Biochemist: This site mixes exposed hydrocarbon, charged side chains and a cysteine-bearing loop, so a binder has to cover greasy surface without stranding polar groups away from water. The target is a 2Fe-2S ferredoxin-type domain-containing protein from Pseudomonadota, and the binder is a 93-residue minibinder.

Target sequence: MARLPKSHRLTIANARQTIDCAANQTILEAAIAAGIDYPYACATGNCGTCTSRLDFGKVTLLPRNDACLSPQQIKARQTLACRARPRSDLTVTWLSRAER

Starting binder: GIEVKEYKNAIIASVNLPGYGEVKVIAPKKYKDLVVKEAEKFKKADPASFEKMAKSPELYERAMKAYAYANENGEASPEAIKFQFLNNVLLRR

The two are predicted to dock like this:
Amino acid sequence: MARLPKSHRLTIANARQTIDCAANQTILEAAIAAGIDYPYACATGNCGTCTSRLDFGKVTLLPRNDACLSPQQIKARQTLACRARPRSDLTVTWLSRAER
Amino acid sequence: GIEVKEYKNAIIASVNLPGYGEVKVIAPKKYKDLVVKEAEKFKKADPASFEKMAKSPELYERAMKAYAYANENGEASPEAIKFQFLNNVLLRR
Repeated sequence: MARLPKSHRLTIANARQTIDCAANQTILEAAIAAGIDYPYACATGNCGTCTSRLDFGKVTLLPRNDACLSPQQIKARQTLACRARPRSDLTVTWLSRAER
Repeated sequence: GIEVKEYKNAIIASVNLPGYGEVKVIAPKKYKDLVVKEAEKFKKADPASFEKMAKSPELYERAMKAYAYANENGEASPEAIKFQFLNNVLLRR
């Protein structure tokens, strides 16, 4: 049997949906593929529009502008959905500008 | 070539750029033609020019302004979409 990419459960609390997110997908990519209107603008980790709280789970972050995700935000378990790949099942809540 | 996958509210375009590998761009469906046009420009460009562009303070400032505007308004603009290509190639500030 050919090796299948790891897949994780991704719960997007704002959308009240749980979808599959492959280990080689970002949260944003999986949300778009599932038809969920996840907030984004730059999609490159440079604007912060996709900022989300990790309510549960762990991610690996792709290269991004460090100014868009401060140490304080990381300590508060915030991430960038456009740069985050799952390392476990995840629950995320996208954040408004005021909530970041 | 350029591979474009269309979804309910967005596209994800994958472009293999010589010297830089696969680049992915995410945009609203209404900007599909813009994404394809920009991808063709980057496919034809001299790869050395990307490094010069990535080090340009003027282009960096324009990109940051486009990103700030997009964040404030929650909406991708044509300018921000164009800068996805440069960012995915060389822009890492």

Structural biologist: All structures and outcomes here are computed, not measured, with each effect judged by comparing predicted interfaces. Initially, a strand and a nearby loop of the binder cover the target helix carrying L28, E29, I32 and A33, while the binder's third and fourth helices meet the target loop from Y40 to C47.

Biochemist: Each design builds on the best design so far. What happens with E to Y at position 75 and N to V at position 87?

Structural biologist: The pair is predicted to be harmful. Binder position 75 merely shifts from grazing target A41 to grazing Y40. On the fourth helix, V87 rests against target T44 and N46 but cannot make asparagine's hydrogen bond to N46. Binder Q84 also loses its bond to the target C42 backbone. Contacts gained elsewhere apparently do not compensate.

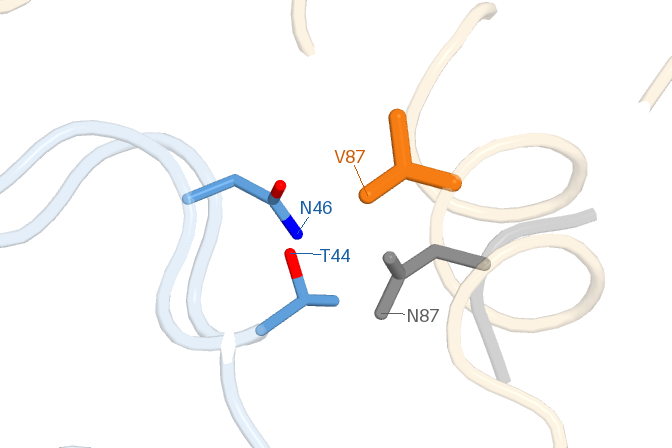
N to V at position 87 beside target T44 and N46, with the old side chain gray, the new one orange and target residues blue. The close-ups each come from a single predicted structure, whose polar contacts are dashed; a bond that most other predictions lack is treated as absent in the text.

Biochemist: How about Q to W at position 84, with R to S at position 93?

Structural biologist: That design comes out behind in the prediction. Like the glutamine, binder W84 bonds to the target C42 backbone and touches T44, but it no longer packs against C42. The indole may fit this loop poorly, though the other substitution could matter too, despite position 93 having no lasting target contact.

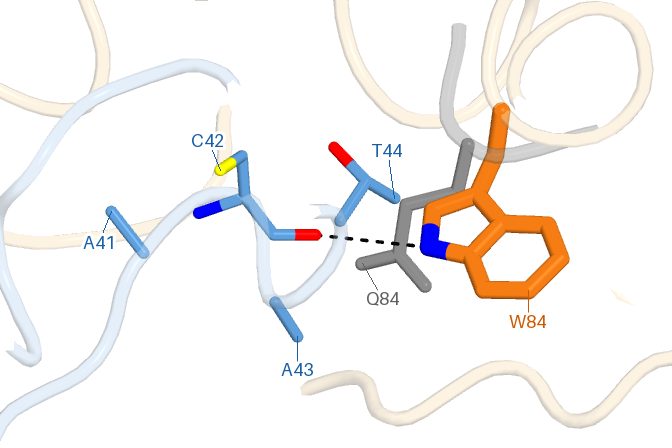
Q to W at position 84, with target A41, C42, A43 and T44.

Biochemist: And I to M at position 26?

Structural biologist: It is predicted to be harmless, with no real gain. On the binder's third strand, isoleucine lies against target L28, I32, Y40 and A43. Methionine trades Y40 for E29, and its flexible, nonpolar chain plausibly covers this patch equally well.

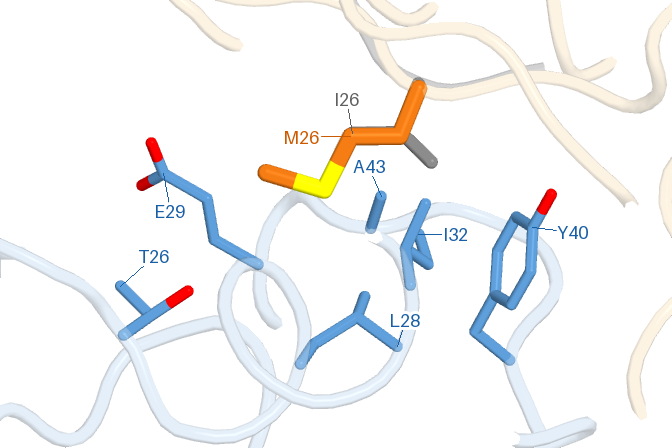
I to M at position 26, with target T26, L28, E29, I32, Y40 and A43.

Biochemist: What about I to Q at position 26?

Structural biologist: That is expected to hurt. Glutamine keeps target I32 and A43 but lets go of L28 and Y40. It is about as long as methionine, which suggests that its polar amide is the trouble on this greasy surface.

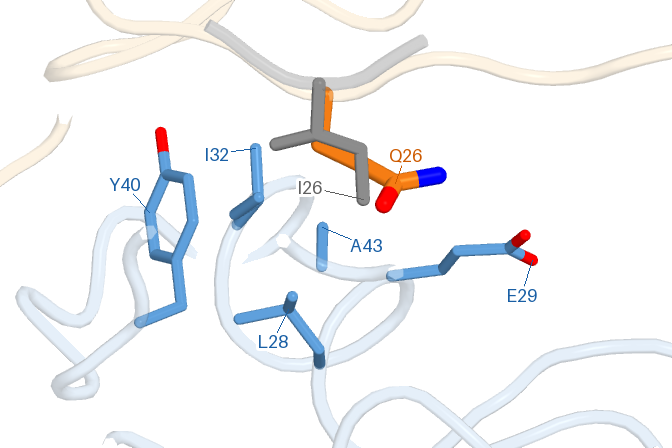
I to Q at position 26, with target L28, E29, I32, Y40 and A43.

Biochemist: What does I to H at position 12 do?

Structural biologist: It is predicted to diminish binding sharply. Both side chains reach from the binder's second strand to target E29 and I32, so the contacts alone do not explain it. Perhaps a flat, polar imidazole is a poor replacement for branched hydrocarbon against I32.

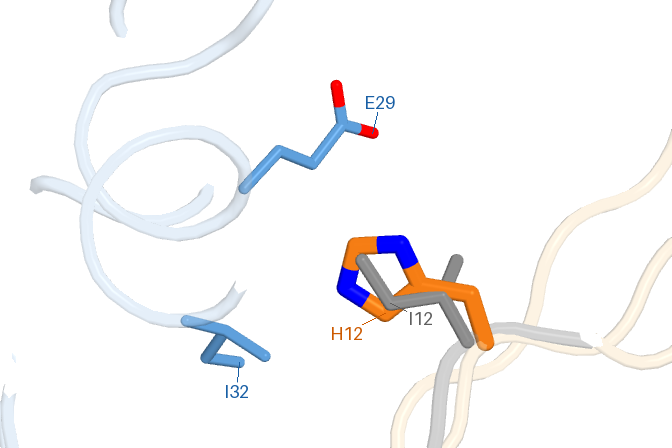
I to H at position 12, with target E29 and I32.

Biochemist: And A to S at position 45?

Structural biologist: The prediction is essentially unchanged. Neither residue in this binder loop makes lasting contact with the target, so the added hydroxyl has no evident partner there.

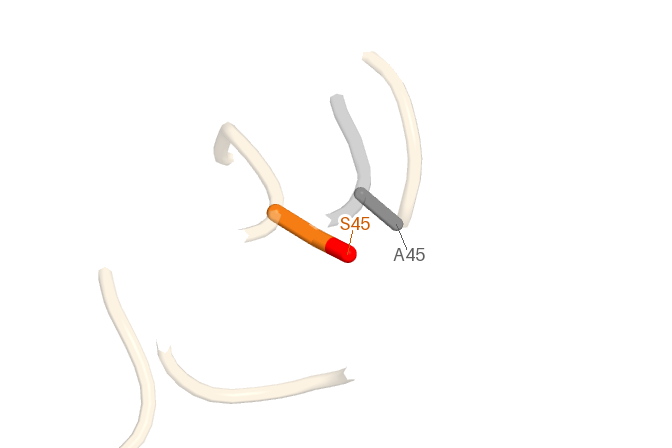
A to S at position 45, with no target residue near enough to draw.

Biochemist: Take I to L at position 26 together with A to G at position 27.

Structural biologist: Together they come out behind in the prediction. Leucine retains target L28, I32 and A43 but loses Y40, which position 27 only brushes either way. Methionine gave up Y40 without penalty, so that loss is an incomplete explanation. Glycine may loosen the strand, but the substitutions cannot be separated.

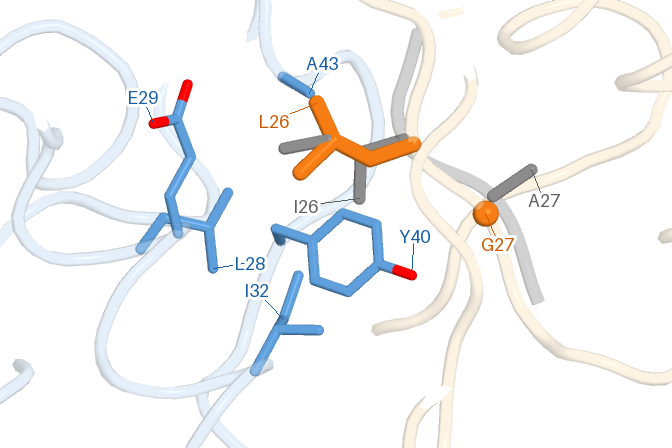
I to L at position 26 and A to G at position 27, with target L28, E29, I32, Y40 and A43.

Biochemist: What about E to W at position 72 and A to F at position 76?

Structural biologist: These are expected to hurt. Binder W72 leans on target R97, which glutamate hardly reached, and F76 adds target Y40 to alanine's contact with A41. However, binder N87 loses its hydrogen bond to target N46. The added bulk may disturb the neighboring fit.

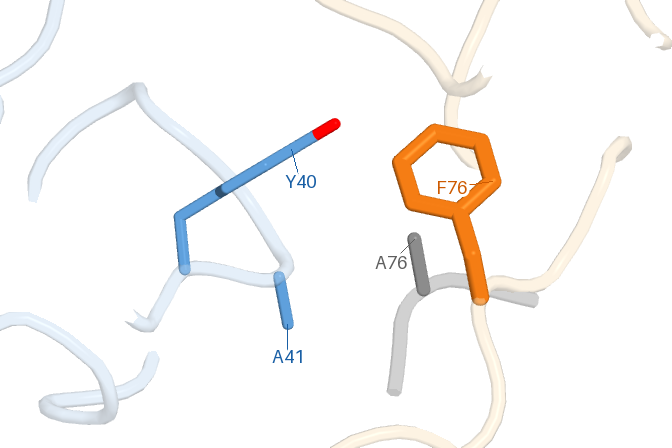
A to F at position 76, with target Y40 and A41.

Biochemist: How do A to K at position 10 and M to A at position 64 fare?

Structural biologist: They fall far behind in the prediction. Binder K10 keeps alanine's contact with target I32 and reaches Y40, bringing a charge to a hydrophobic patch. Shortening M64 removes faint contacts with target N46 and N65, and might weaken the binder's third helix. Binder N87 again loses its bond to N46. Either substitution could be responsible.

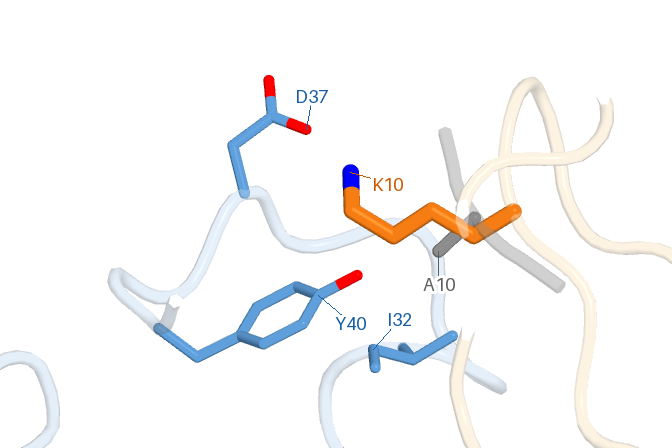
A to K at position 10, with target I32, D37 and Y40.

Biochemist: And K to F at position 8, plus Y to F at position 67?

Structural biologist: This combination is predicted to be harmful. Binder K8 lay against target G35, whereas F8 finds no stable partner, possibly leaving its ring exposed. F67 keeps tyrosine's contacts with target C42 and N46. Binder N87 gains a bond to the target T44 backbone, but binder A76 slips off A41.

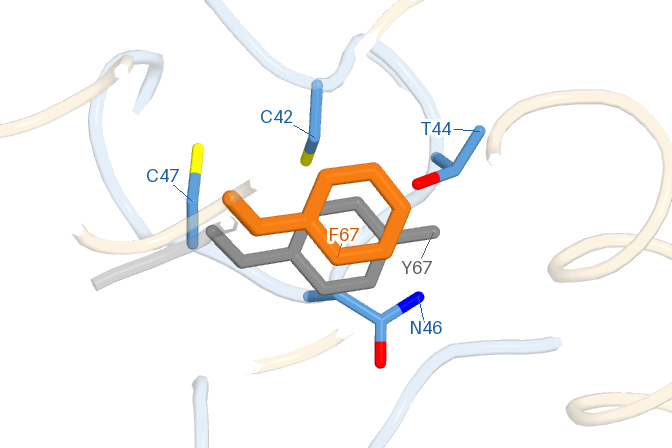
Y to F at position 67, with target C42, T44, N46 and C47.

Biochemist: What follows from Y to T at position 7 and E to D at position 75?

Structural biologist: Predicted binding is greatly diminished. Binder T7 still touches target I32 and A33, and even bonds to the I32 backbone, while position 75 remains marginal beside target A41. But binder A10 leaves I32, and binder I12 shifts from E29 to A33. Removing the ring may unsettle this cluster, although that substitution is not isolated.

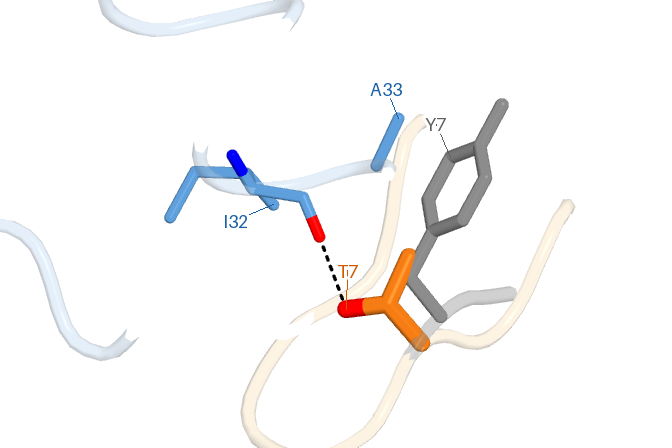
Y to T at position 7, with target I32 and A33.

Biochemist: What about Y to W at position 7, with N to H at position 87?

Structural biologist: The design comes out behind in the prediction. Tryptophan preserves the packing on target I32 and A33. Histidine sits against target T44 and N46 without asparagine's hydrogen bond, as valine did. That shared loss is suggestive, but both designs carry another substitution.

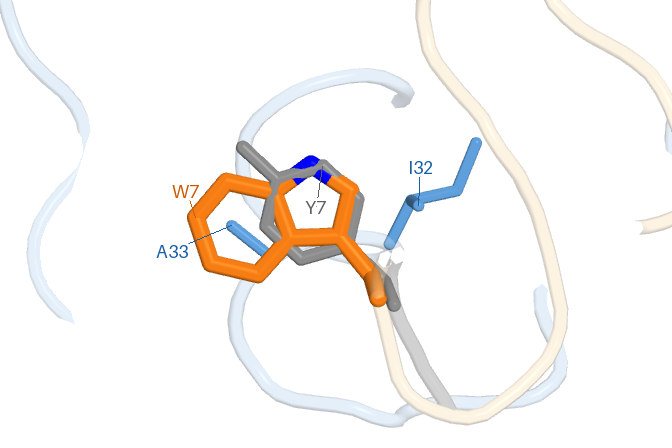
Y to W at position 7, with target I32 and A33.

Biochemist: And G to Q at position 74?

Structural biologist: This is predicted to boost binding, and it becomes the best design so far. Glycine in this binder loop skims target Y40 and T49, and glutamine extends that light contact to R97, while binder A76 eases off A41. Such faint contacts explain little, though glutamine might steady the loop.

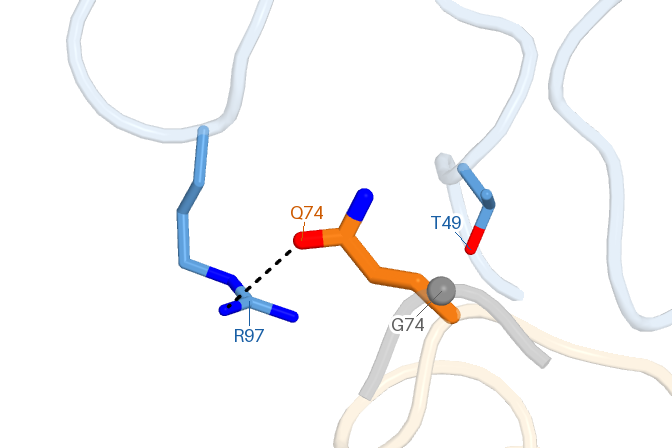
G to Q at position 74, with target T49 and R97.

Biochemist: With Q74 in place, what does E to G at position 72 do?

Structural biologist: It is expected to hurt badly. Glutamate only grazes target R97, and glycine touches nothing. Nearby, binder N71 loses its packing and backbone bond with target C47, and binder Y67 moves from N46 to C47. Glycine probably destabilizes the third helix, and any attraction to the arginine disappears too.

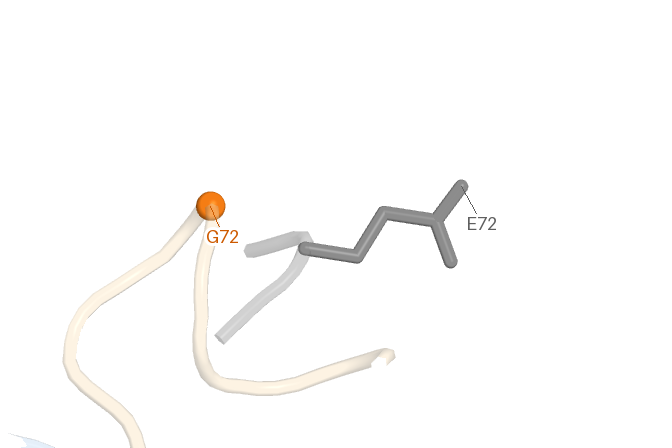
E to G at position 72, with the old binder laid onto the new pose and no target residue near enough to draw.

Biochemist: How about A to P at position 76?

Structural biologist: Proline comes out ahead in the prediction and is carried forward with Q74. Alanine now only brushes target Y40 and A41, whereas proline settles against both, and the backbone of binder E72 gains a hydrogen bond to target R97. The compact ring plausibly adds nonpolar contact while stiffening the loop.

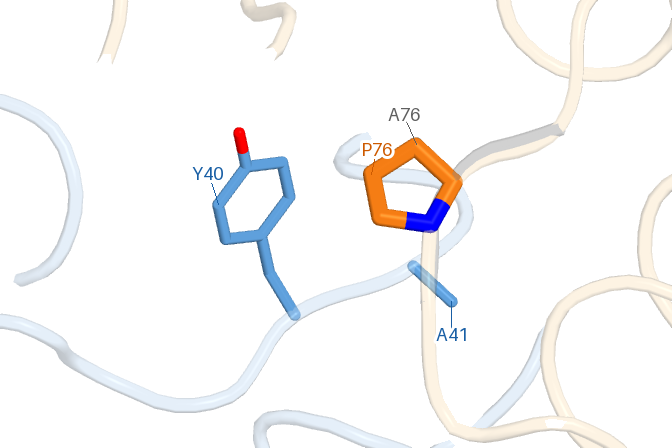
A to P at position 76, with target Y40 and A41.

Biochemist: And Q to Y at position 74?

Structural biologist: That is predicted to be harmful. In the best design so far, binder Q74 both lies along target R97 and hydrogen-bonds to it. Tyrosine packs against R97 and T49 but gives up the bond, and binder Q84 loses touch with target C42. A flexible amide seems better suited to this polar edge.

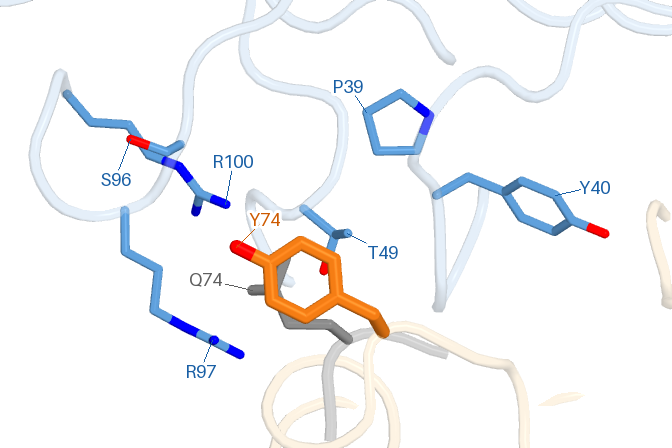
Q to Y at position 74, with target P39, Y40, T49, S96, R97 and R100.

Biochemist: What about N to K at position 71 and A to N at position 80?

Structural biologist: The pair is predicted to be helpful, and both are kept. Binder K71 gives up asparagine's hydrogen bonds to target T49 and the C47 backbone, while retaining C47 packing and its own backbone bond to R97. N80 reaches target C42, where alanine made no lasting contact. Binder A70, Q74 and Q84 gain packing, although Q84 loses its C42 bond and I26 leaves target I32 and A43. Broader coverage of the cysteine loop may outweigh those losses, but neither substitution can take sole credit.

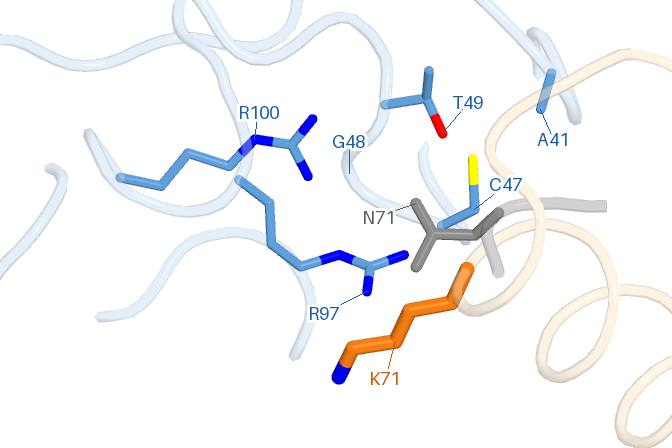
N to K at position 71, with target A41, C47, G48, T49, R97 and R100.

Biochemist: On that background, what does I to Y at position 26 do?

Structural biologist: It makes no appreciable difference to the prediction, so isoleucine stays. Tyrosine keeps the current contacts with target L28, E29 and Y40 and regains I32. This position appears to accept several largely nonpolar shapes.

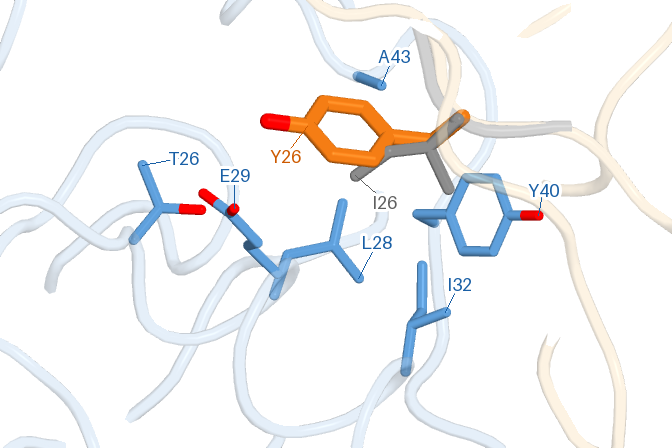
I to Y at position 26, with target T26, L28, E29, I32, Y40 and A43.

Biochemist: Which design is best overall?

Structural biologist: The one combining G to Q at position 74, A to P at position 76, N to K at position 71 and A to N at position 80. It comes out far ahead of the start, with a confidently predicted interface.

Its sequence: GIEVKEYKNAIIASVNLPGYGEVKVIAPKKYKDLVVKEAEKFKKADPASFEKMAKSPELYERAMKAYAYAKENQEPSPENIKFQFLNNVLLRR

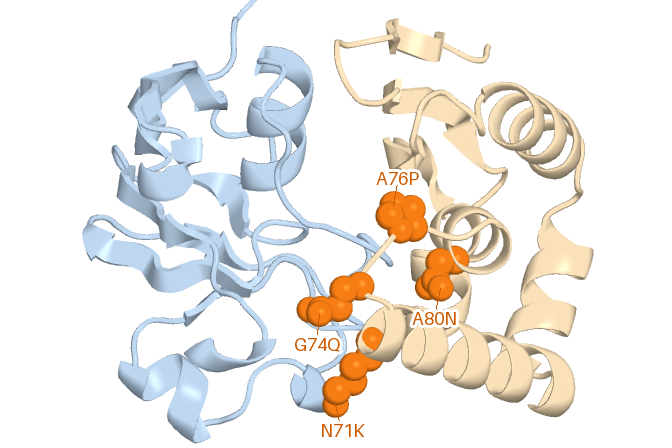
The final complex, with the target pale blue, the binder pale orange and side chains that differ from the start as orange spheres.

Biochemist: So what does this target want from a binder?

Structural biologist: The predictions favor nonpolar cover for the target helix around I32, supplied by binder Y7, A10, I12 and I26, with binder K24 forming a salt bridge to target E29. Isoleucine is preferred over histidine at position 12, while position 26 accepts methionine or tyrosine.

Along the target's cysteine loop, they favor binder P76 against Y40 and A41, and K71 and N80 together against C47 and C42. Binder Y67, Q84 and N87 cover target A43, T44 and N46. Beside the target's R97 and R100, they favor a flexible hydrogen-bonding glutamine at binder position 74, with E72 retained in the helix.

They disfavor histidine at binder position 12, glutamine at 26, glycine at 72 and tyrosine at 74. Shrinking Y7 or putting a charge at position 10 also looks risky, though that evidence comes from paired substitutions. Extra aromatic bulk brings no predicted gain in any of these designs, even where it touches more of the target.